# Reading an antibody interface on a Tumebacillus STAS protein

A lone tyrosine is the only aromatic residue in this site on a STAS domain-containing protein from Tumebacillus. Around it, helices and loops offer prolines, aliphatic side chains and scattered charges to an antibody Fv. Every structure and binding outcome here is a computed prediction, with no affinity measurement behind it.

Target sequence: MLQYRLDVDTNRIYGERAEEILSSQHTHSLERLLPLTKPGFTVLIDLSKLNPEHLTLLTDNHPILLDYGVKRCAYLSSDYGTLGVLMKELRKRVAPPVERGYFTRRHDALRFLIEEKVEYAQ

Starting Fv: VH: EVKLEESGGGLVQPGGSMKLSCVASRFPLKSRAMNWVRQSPEKGLEWVAQIETKSLGYATHYAESVKGRFTISRDDSKSSVYLQMNNLRAEDTGIYYCTGNPFVNWGQGTLVTVSA VL: DIVMTQAAPSVPVTPGESVSISCRSSKSLKHSNGLNFLYWFLQRPGQSPQLLIYRASYRASGVPDRFSGSGSGTAFTLRISRVEAEDVGVYYCMQNYETPYTFGAGTKLELK

Here is the predicted structure of the unmutated complex.
């Protein structure tokens, strides 16, 4: 099961696998955190301990992120196989306004989330 | 196409019972708190009930006017939400909508008429 | 329960004009994080409600930029610039700060 937290200063949700019983805390629920975000929020999901069969949780949650105005999603795992499976599953869901990145290092994922996209006619 | 589709409305006598269904297609219902909202000429839009997700223990919330008479439930495996309505009154007459947080997607509504 | 008040039951408008619709709440809708839990909906004739504005000031996806929301605490305004014929309908405010969620009585936008 994924555990979530919101950093209000960066307007960013962090998700990671919870291996312990932490469900008594209200801040771990995506449903409780999304209303507290501002449009243009970013998401970092750490998949390092996630079983591949749990990746459907991420694809099922992707549409709600769009409804709340997510800008960028970064997915982090040391396992390239896991990233490949997730990328394949998320491509089946059309989400053109959301930029997605897949990373093996946390630093690279964070740089992607804060980087301003430069467009030609801007 | 994302779609929420309500059904089960109709004519019922006061004191009667009715069960409404809402079925989602291409909408990941299991990740959303789901609501019933009704509409009548006398009261306008009125929120009726909410059921939260599995991760929040399927907690339920009700408007005071329906508490004890209505029961909201969900079956995530069938992408469905239900409203069991008991001891119906004339003031329960209206169009019943199904909608999921954050209230972007609404069904077309199903009409419930409570009349002798 | 939080009472939502829309003082004007209808507002007549000529196409191309700008209008404002007011909504007041009996309790502050402002969360400690600064967000206001106030929503605006348009219900066109024969249709389900359509979300226009969430958390007082953010446009829902696909909503034209001529719609804007403002306000904080207990007083909120929906502004429609350059009104078009398809903007006809009833505008509702709703709070989801706490259950039971509650709606205003609606403000009907009429051409003429």
């Amino acid at each position: 099961m994924l555990q979530y937290r919101l950093d209000v200063d960066t307007n960013r949700i962090y998700g990671e696998r919870a291996e312990e019983i932490l469900s008594s805390q209200h801040t771990h629920s995506l449903e409780r955190l999304l209303p507290l975000t501002k449009p243009g929020f970013t998401v970092l999901i750490d998949l390092s301990k996630l079983n591949p069969e749990h990746l459907t949780l991420l694809t099922d949650n992707h549409p709600i992120l769009l409804d709340y105005g997510v800008k960028r999603c970064a997915y982090l795992s040391s396992d390239y196989g896991t990233l490949g499976v997730l990328m394949k599953e998320l491509r089946k869901r059309v989400a053109p306004p959301v930029e997605r990145g897949y990373f093996t290092r946390r630093h690279d994922a964070l740089r992607f989330l804060i980087e301003e996209k430069v467009e030609y006619a801007q | 196409e994302v779609k929420l589709e309500e059904s089960g409305g109709g004519l019922v006598q006061p004191g009667g019972s009715m069960k409404l269904s809402c079925v989602a297609s291409r909408f990941p219902l299991k990740s959303r708190a789901m609501n019933w909202v009704r509409q009548s000429p006398e009261k306008g839009l009125e929120w009726v009930a909410q059921i939260e997700t599995k991760s929040l223990g399927y907690a339920t919330h009700y408007a005071e006017s329906v508490k004890g008479r209505f029961t909201i439930s969900r079956d995530d495996s069938k992408s469905s939400v239900y409203l069991q309505m008991n001891n119906l009154r004339a003031e329960d007459t209206g169009i019943y909508y199904c909608t999921g947080n954050p209230f972007v997607n609404w069904g077309q509504g199903t009409l419930v008429t409570v009349s002798a | 329960d939080i009472v939502m008040t829309q003082a004007a039951p209808s507002v007549p408008v000529t196409p191309g004009e700008s209008v404002s619709i007011s909504c007041r709440s009996s309790k502050s809708l402002k969360h400690s994080n600064g967000l206001n839990f106030l929503y605006w909906f348009l219900q066109r004739p024969g249709q389900s409600p359509q979300l226009l504005i969430y958390r007082a000031s953010y446009r829902a996806s696909g909503v034209p930029d001529r719609f804007s929301g403002s306000g904080s605490g207990t007083a909120f305004t929906l502004r429609i610039s350059r009104v078009e014929a398809e903007d006809v309908g009833v505008y509702y405010c709703m709070q989801n700060y706490e259950t039971p969620y509650t709606f205003g009585a609606g403000t009907k936008l009429e051409l003429k």

Numbering is sequential along each chain. Antibody residues are marked heavy-chain or light-chain, and each trial modifies the incumbent, the best design so far.

## Trial 1: heavy-chain p.Arg32Phe

Heavy-chain p.Arg32Phe is a better predicted binder and becomes the incumbent. In CDR-H1, the arginine lies against target Ile64 and forms a salt bridge with Asp67. Phenylalanine gives up the bridge but covers both Pro63 and Ile64, while heavy-chain Ser31 gains hydrogen bonds to target Asn61 and the Asp60 backbone. A ring plausibly suits this nonpolar patch better than a charge.

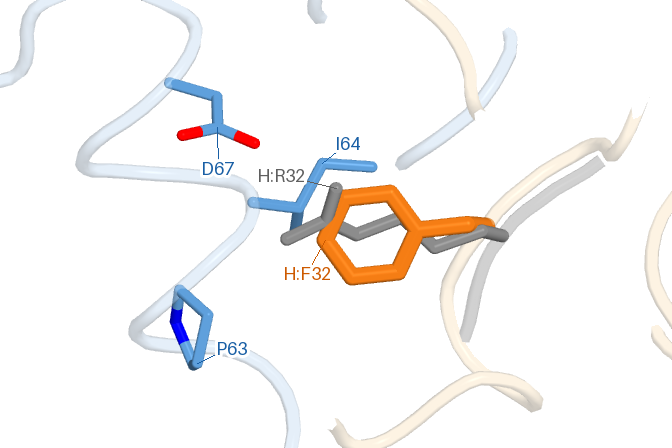
Heavy-chain p.Arg32Phe beside target Pro63, Ile64 and Asp67, with the old side chain gray, the new one orange and target residues blue. Each close-up shows one of several predicted models, with close polar atoms joined by dashes; some don't hold up in repeat predictions, and the text doesn't count them.

## Trial 2: heavy-chain p.Leu56Tyr

With heavy-chain p.Leu56Tyr, predicted binding is much weaker. The CDR-H2 leucine rests against target Ser29, Glu31 and Arg32. Tyrosine adds a hydrogen bond to Ser29 but loses Glu31, and may be too bulky here.

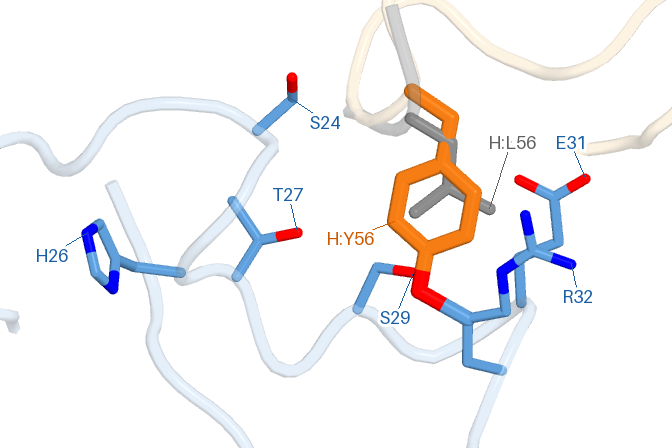
Heavy-chain p.Leu56Tyr near target Ser29, Glu31 and Arg32.

## Trial 3: heavy-chain p.Leu56Gly + light-chain p.Phe37His

Heavy-chain p.Leu56Gly + light-chain p.Phe37His scores below the incumbent. Glycine only grazes target Glu31 and Arg32, and the CDR-L1 histidine scarcely reaches target Pro35, which phenylalanine covered. Both substitutions remove nonpolar surface, so either could be responsible.

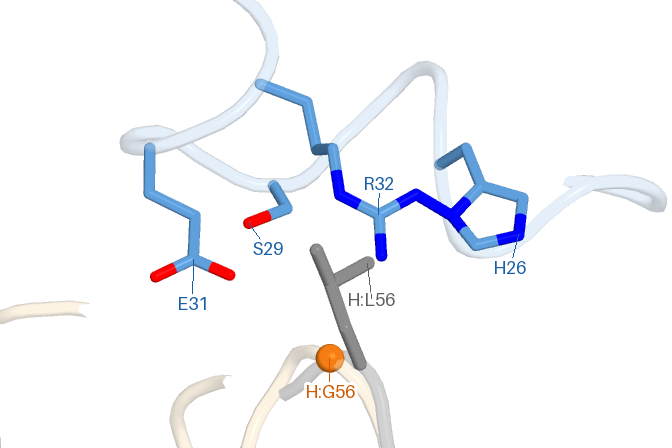
Heavy-chain p.Leu56Gly near target Ser29, Glu31 and Arg32.

## Trial 4: light-chain p.Phe37Leu

Light-chain p.Phe37Leu is predicted to diminish binding. Leucine loses the contact with target Pro35 and finds no lasting replacement. Aromatic faces sit well on proline rings, and since histidine also makes little contact, this position seems to need phenylalanine's broad nonpolar face.

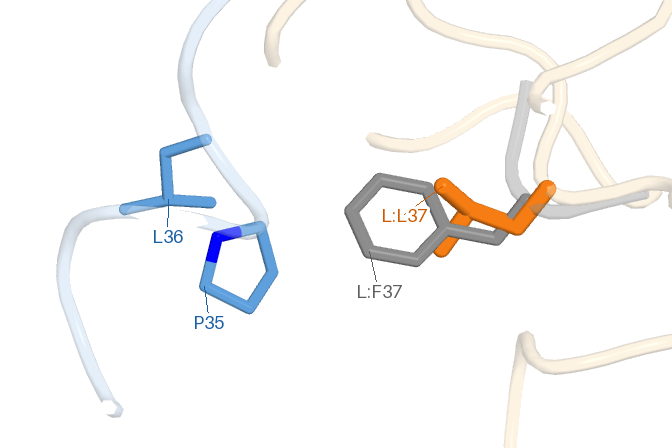
Light-chain p.Phe37Leu beside target Pro35 and Leu36.

## Trial 5: heavy-chain p.Ala33Tyr

Heavy-chain p.Ala33Tyr is computed to be strongly unfavorable. Both side chains touch target Glu31 from CDR-H1, but with tyrosine, that glutamate loses its hydrogen bond to the heavy-chain Thr53 backbone and its contact with heavy-chain Leu56. The ring probably crowds CDR-H2 away.

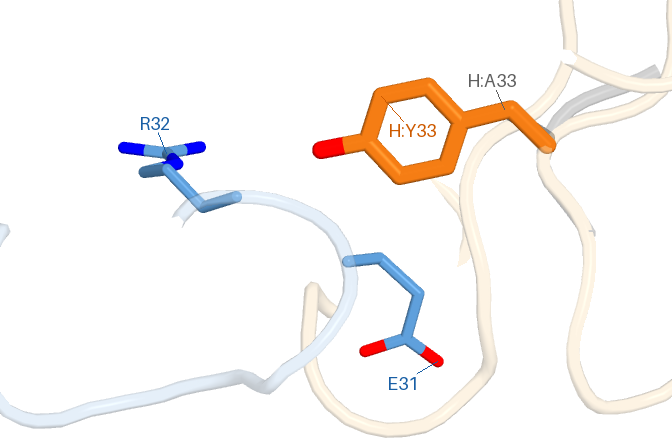
Heavy-chain p.Ala33Tyr beside target Glu31 and Arg32.

## Trial 6: heavy-chain p.Phe32Arg + p.Glu52Leu

Heavy-chain p.Phe32Arg + p.Glu52Leu is a far poorer predicted binder. The modelled complex is too uncertain to assign new contacts. The pair removes the ring from target Pro63 and Ile64, and a CDR-H2 carboxylate that only brushes Glu31 and Arg32. The reversion undoes trial 1, but the leucine's share of the loss is unknown.

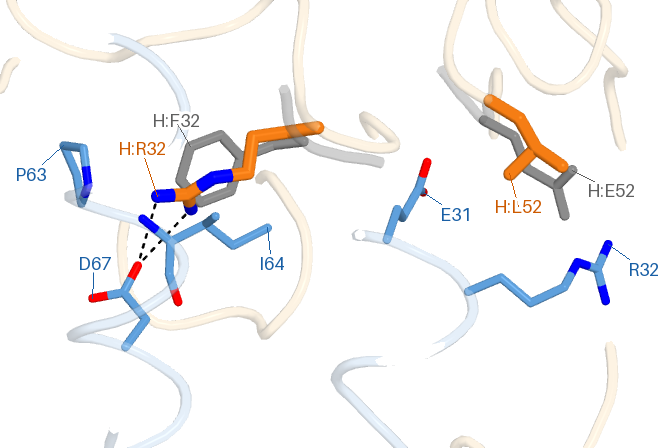
Heavy-chain p.Phe32Arg + p.Glu52Leu with target Glu31, Arg32, Pro63, Ile64 and Asp67.

## Trial 7: heavy-chain p.Thr53Lys + p.Asn101Val

Predicted binding is far weaker for heavy-chain p.Thr53Lys + p.Asn101Val. In the incumbent, the CDR-H2 threonine hydrogen-bonds to target Glu31 through both backbone and side chain, while the CDR-H3 asparagine skims Ile64 and Tyr68. The variant cannot be placed reliably. Lysine complements glutamate in charge but may miss the close geometry, though valine could also contribute.

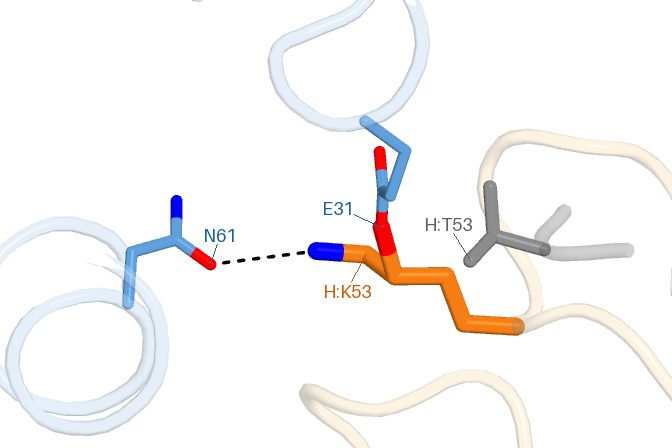
Heavy-chain p.Thr53Lys with target Glu31 and Asn61.

## Trial 8: heavy-chain p.Thr53Gly

Heavy-chain p.Thr53Gly scores far below the incumbent. Removing the threonine side chain alone leaves no dependable binding orientation. Glycine has no hydroxyl to offer target Glu31 and may also loosen the loop. Together with the lysine result, this suggests a need for a short hydrogen-bond donor.

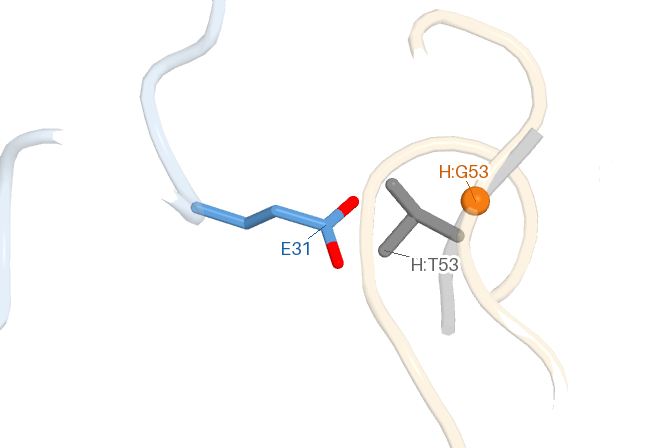
Heavy-chain p.Thr53Gly beside target Glu31.

## Trial 9: heavy-chain p.Ser55Thr + p.Leu56Lys

Heavy-chain p.Ser55Thr + p.Leu56Lys is predicted to diminish binding sharply. The original serine lightly touches target Ser29, and the leucine meets Ser29, Glu31 and Arg32. The variant's placement is uncertain. Lysine might be repelled by target Arg32, or threonine's extra methyl might crowd the loop; this trial cannot separate them.

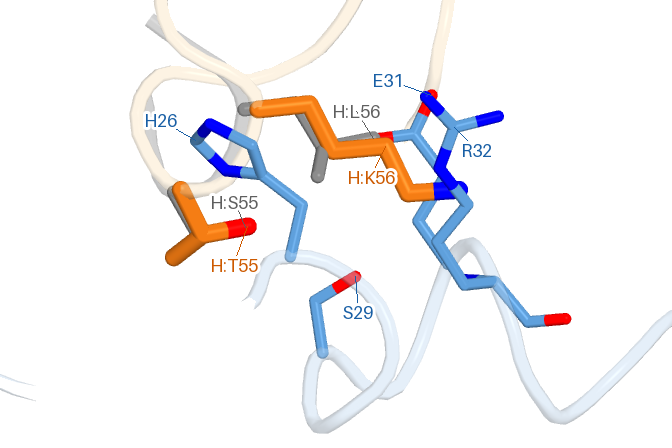
Heavy-chain p.Ser55Thr + p.Leu56Lys, overlaid on the earlier design's pose, near target Ser29, Glu31 and Arg32.

## Trial 10: light-chain p.Leu35Tyr

Light-chain p.Leu35Tyr makes a much poorer predicted binder. This CDR-L1 leucine nestles against target Leu36 and Lys38, whereas the tyrosine variant has no trustworthy docked arrangement. A larger, rigid ring with a polar tip may not fit where a compact aliphatic group does.

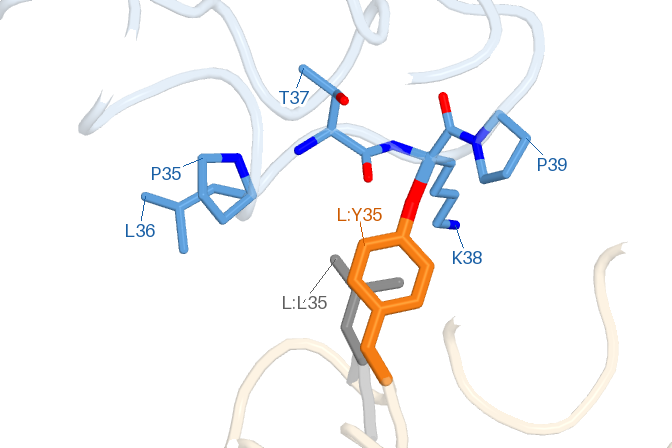
Light-chain p.Leu35Tyr near target Pro35, Leu36, Thr37 and Lys38.

## Trial 11: heavy-chain p.Lys30Arg + p.Leu56Thr

Heavy-chain p.Lys30Arg + p.Leu56Thr is predicted to boost binding, and both substitutions carry forward. In CDR-H1, arginine preserves lysine's salt bridge with target Asp60 while shifting its packing to Leu57. Threonine stays against target Glu31 and Arg32 but leaves Ser29. Heavy-chain Ser31 also settles against target Asn61, while heavy-chain Ala33 loses Glu31. Arginine's reach or threonine's compact polarity could help, but neither is tested alone.

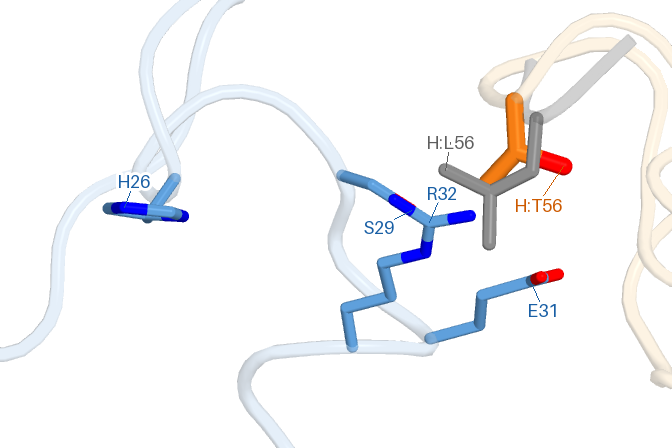
Heavy-chain p.Leu56Thr near target Ser29, Glu31 and Arg32.

## Trial 12: light-chain p.Tyr54Asn

Light-chain p.Tyr54Asn scores above the incumbent and replaces it. The framework tyrosine contacts target Pro39, whereas asparagine merely brushes Asp67 and Tyr68. Light-chain Arg55 now leans on target Tyr68, although heavy-chain Asn105 loses a hydrogen bond to target Asp67. Removing the ring may let the arginine settle, but the contacts do not clearly explain the gain.

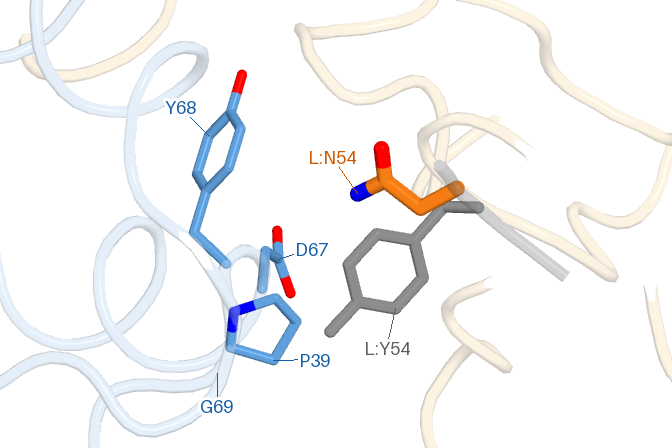
Light-chain p.Tyr54Asn near target Pro39, Asp67 and Tyr68.

## Trial 13: heavy-chain p.Ser55Val + light-chain p.Tyr58Leu

Heavy-chain p.Ser55Val + light-chain p.Tyr58Leu is computed to be highly unfavorable. The serine hydrogen-bonds to target Ser29 in this incumbent; valine keeps the contact but cannot make the bond. In CDR-L2, leucine retains tyrosine's contact with target Pro39 and adds Tyr68. Either the lost hydroxyl or the lost aromatic face could account for the drop.

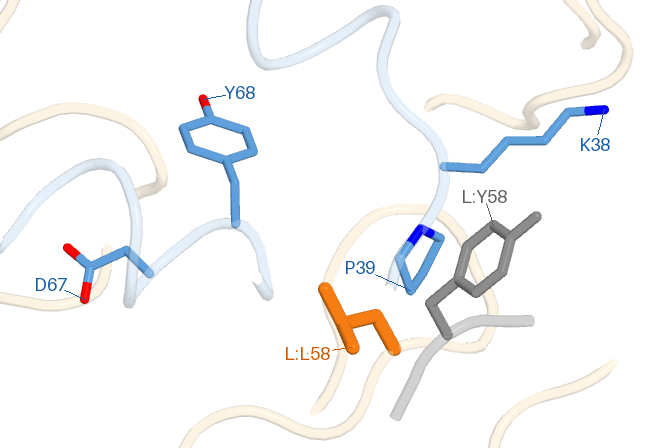
Light-chain p.Tyr58Leu near target Pro39 and Tyr68.

## Trial 14: light-chain p.Leu35Glu

Predicted binding is much weaker with light-chain p.Leu35Glu. Leucine's snug contact with target Leu36 and Lys38 gives way to glancing contacts with Pro35, Thr37 and Lys38, and no salt bridge forms. Considering tyrosine too, this spot appears to favor a modest nonpolar side chain despite the nearby charge.

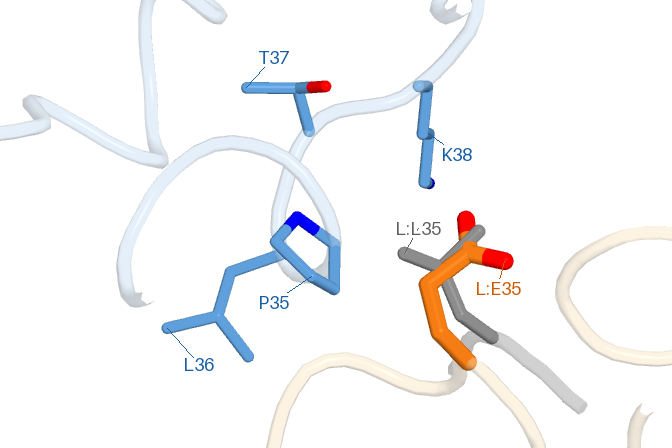
Light-chain p.Leu35Glu near target Pro35, Leu36, Thr37 and Lys38.

## Trial 15: heavy-chain p.Phe32Leu + light-chain p.Asn54Thr

Heavy-chain p.Phe32Leu + light-chain p.Asn54Thr scores far below the incumbent. Leucine keeps target Ile64 but loses Pro63, and threonine lacks even asparagine's faint contacts. Heavy-chain Pro28 and Arg30 also lose target Pro63 and Leu57, respectively. The ring may support CDR-H1 as a whole, though the light-chain substitution could share the blame.

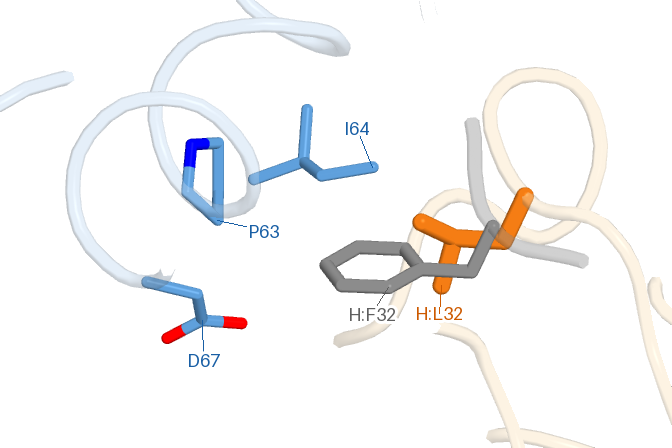
Heavy-chain p.Phe32Leu beside target Pro63, Ile64 and Asp67.

## Trial 16: heavy-chain p.Ser31Phe

Heavy-chain p.Ser31Phe is a poorer predicted binder. Serine hydrogen-bonds to target Asn61 and the Asp60 backbone, while phenylalanine can only lie against them. Heavy-chain Arg30 also shifts its packing from target Leu57 to Asp60. The added surface apparently fails to repay the lost hydrogen bonds.

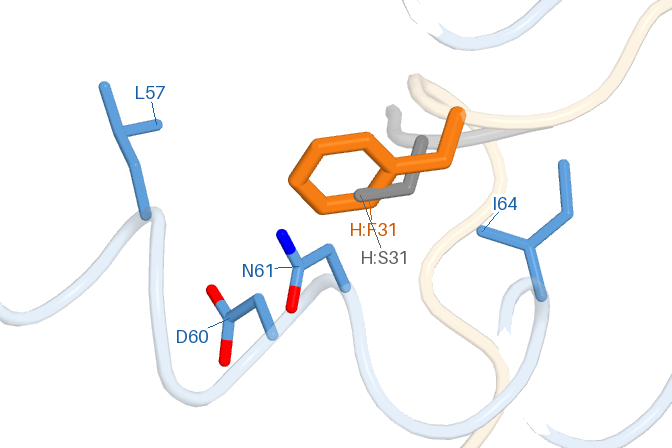
Heavy-chain p.Ser31Phe near target Leu57, Asp60 and Asn61.

## What this target wants from a binder

The best design is the incumbent from trial 12, carrying heavy-chain p.Lys30Arg + p.Arg32Phe + p.Leu56Thr and light-chain p.Tyr54Asn. It is a far better predicted binder than the starting Fv, and its interface is modelled with confidence.

Final Fv: VH: EVKLEESGGGLVQPGGSMKLSCVASRFPLRSFAMNWVRQSPEKGLEWVAQIETKSTGYATHYAESVKGRFTISRDDSKSSVYLQMNNLRAEDTGIYYCTGNPFVNWGQGTLVTVSA VL: DIVMTQAAPSVPVTPGESVSISCRSSKSLKHSNGLNFLYWFLQRPGQSPQLLINRASYRASGVPDRFSGSGSGTAFTLRISRVEAEDVGVYYCMQNYETPYTFGAGTKLELK

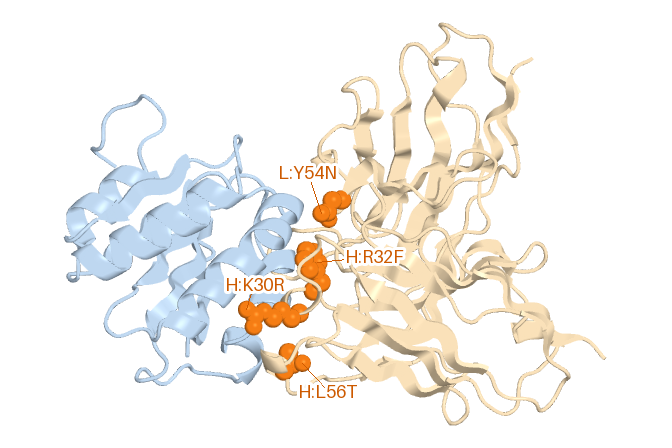
The final complex, with the target pale blue, the antibody pale orange and side chains that differ from the start shown as orange spheres.

On the heavy chain, the predictions favor a positive charge at position 30 for target Asp60, a small hydroxyl at 31 for Asn61, and phenylalanine at 32 over Pro63 and Ile64. Around target Glu31, they favor heavy-chain Thr53 as a hydrogen-bond donor and a small residue at 33. Heavy-chain Glu52 pairs with target Arg32 despite the like charge of nearby Glu31, while heavy-chain Ser55 bonds to target Ser29 and heavy-chain Thr56 meets target Arg32. These last choices are less certain, since they are tested only in combinations.

On the light chain, the predictions favor leucine at 35 against target Leu36 and Lys38, phenylalanine at 37 over Pro35, and asparagine over tyrosine at 54. Light-chain Tyr58 covers target Pro39. Light-chain Arg55 bonds to the target backbone at Pro35 and Thr37, and heavy-chain Pro102 and Val104 rest on target Asp67, though no trial varies that arginine, proline or valine.

The predictions argue against bulky rings at heavy-chain 31, 33 and 56, against a ring or negative charge at light-chain 35, and against shrinking heavy-chain Thr53 or light-chain Phe37. In these models, phenylalanine suits the target's helical prolines, while its polar patches favor well-placed hydrogen bonds over added bulk.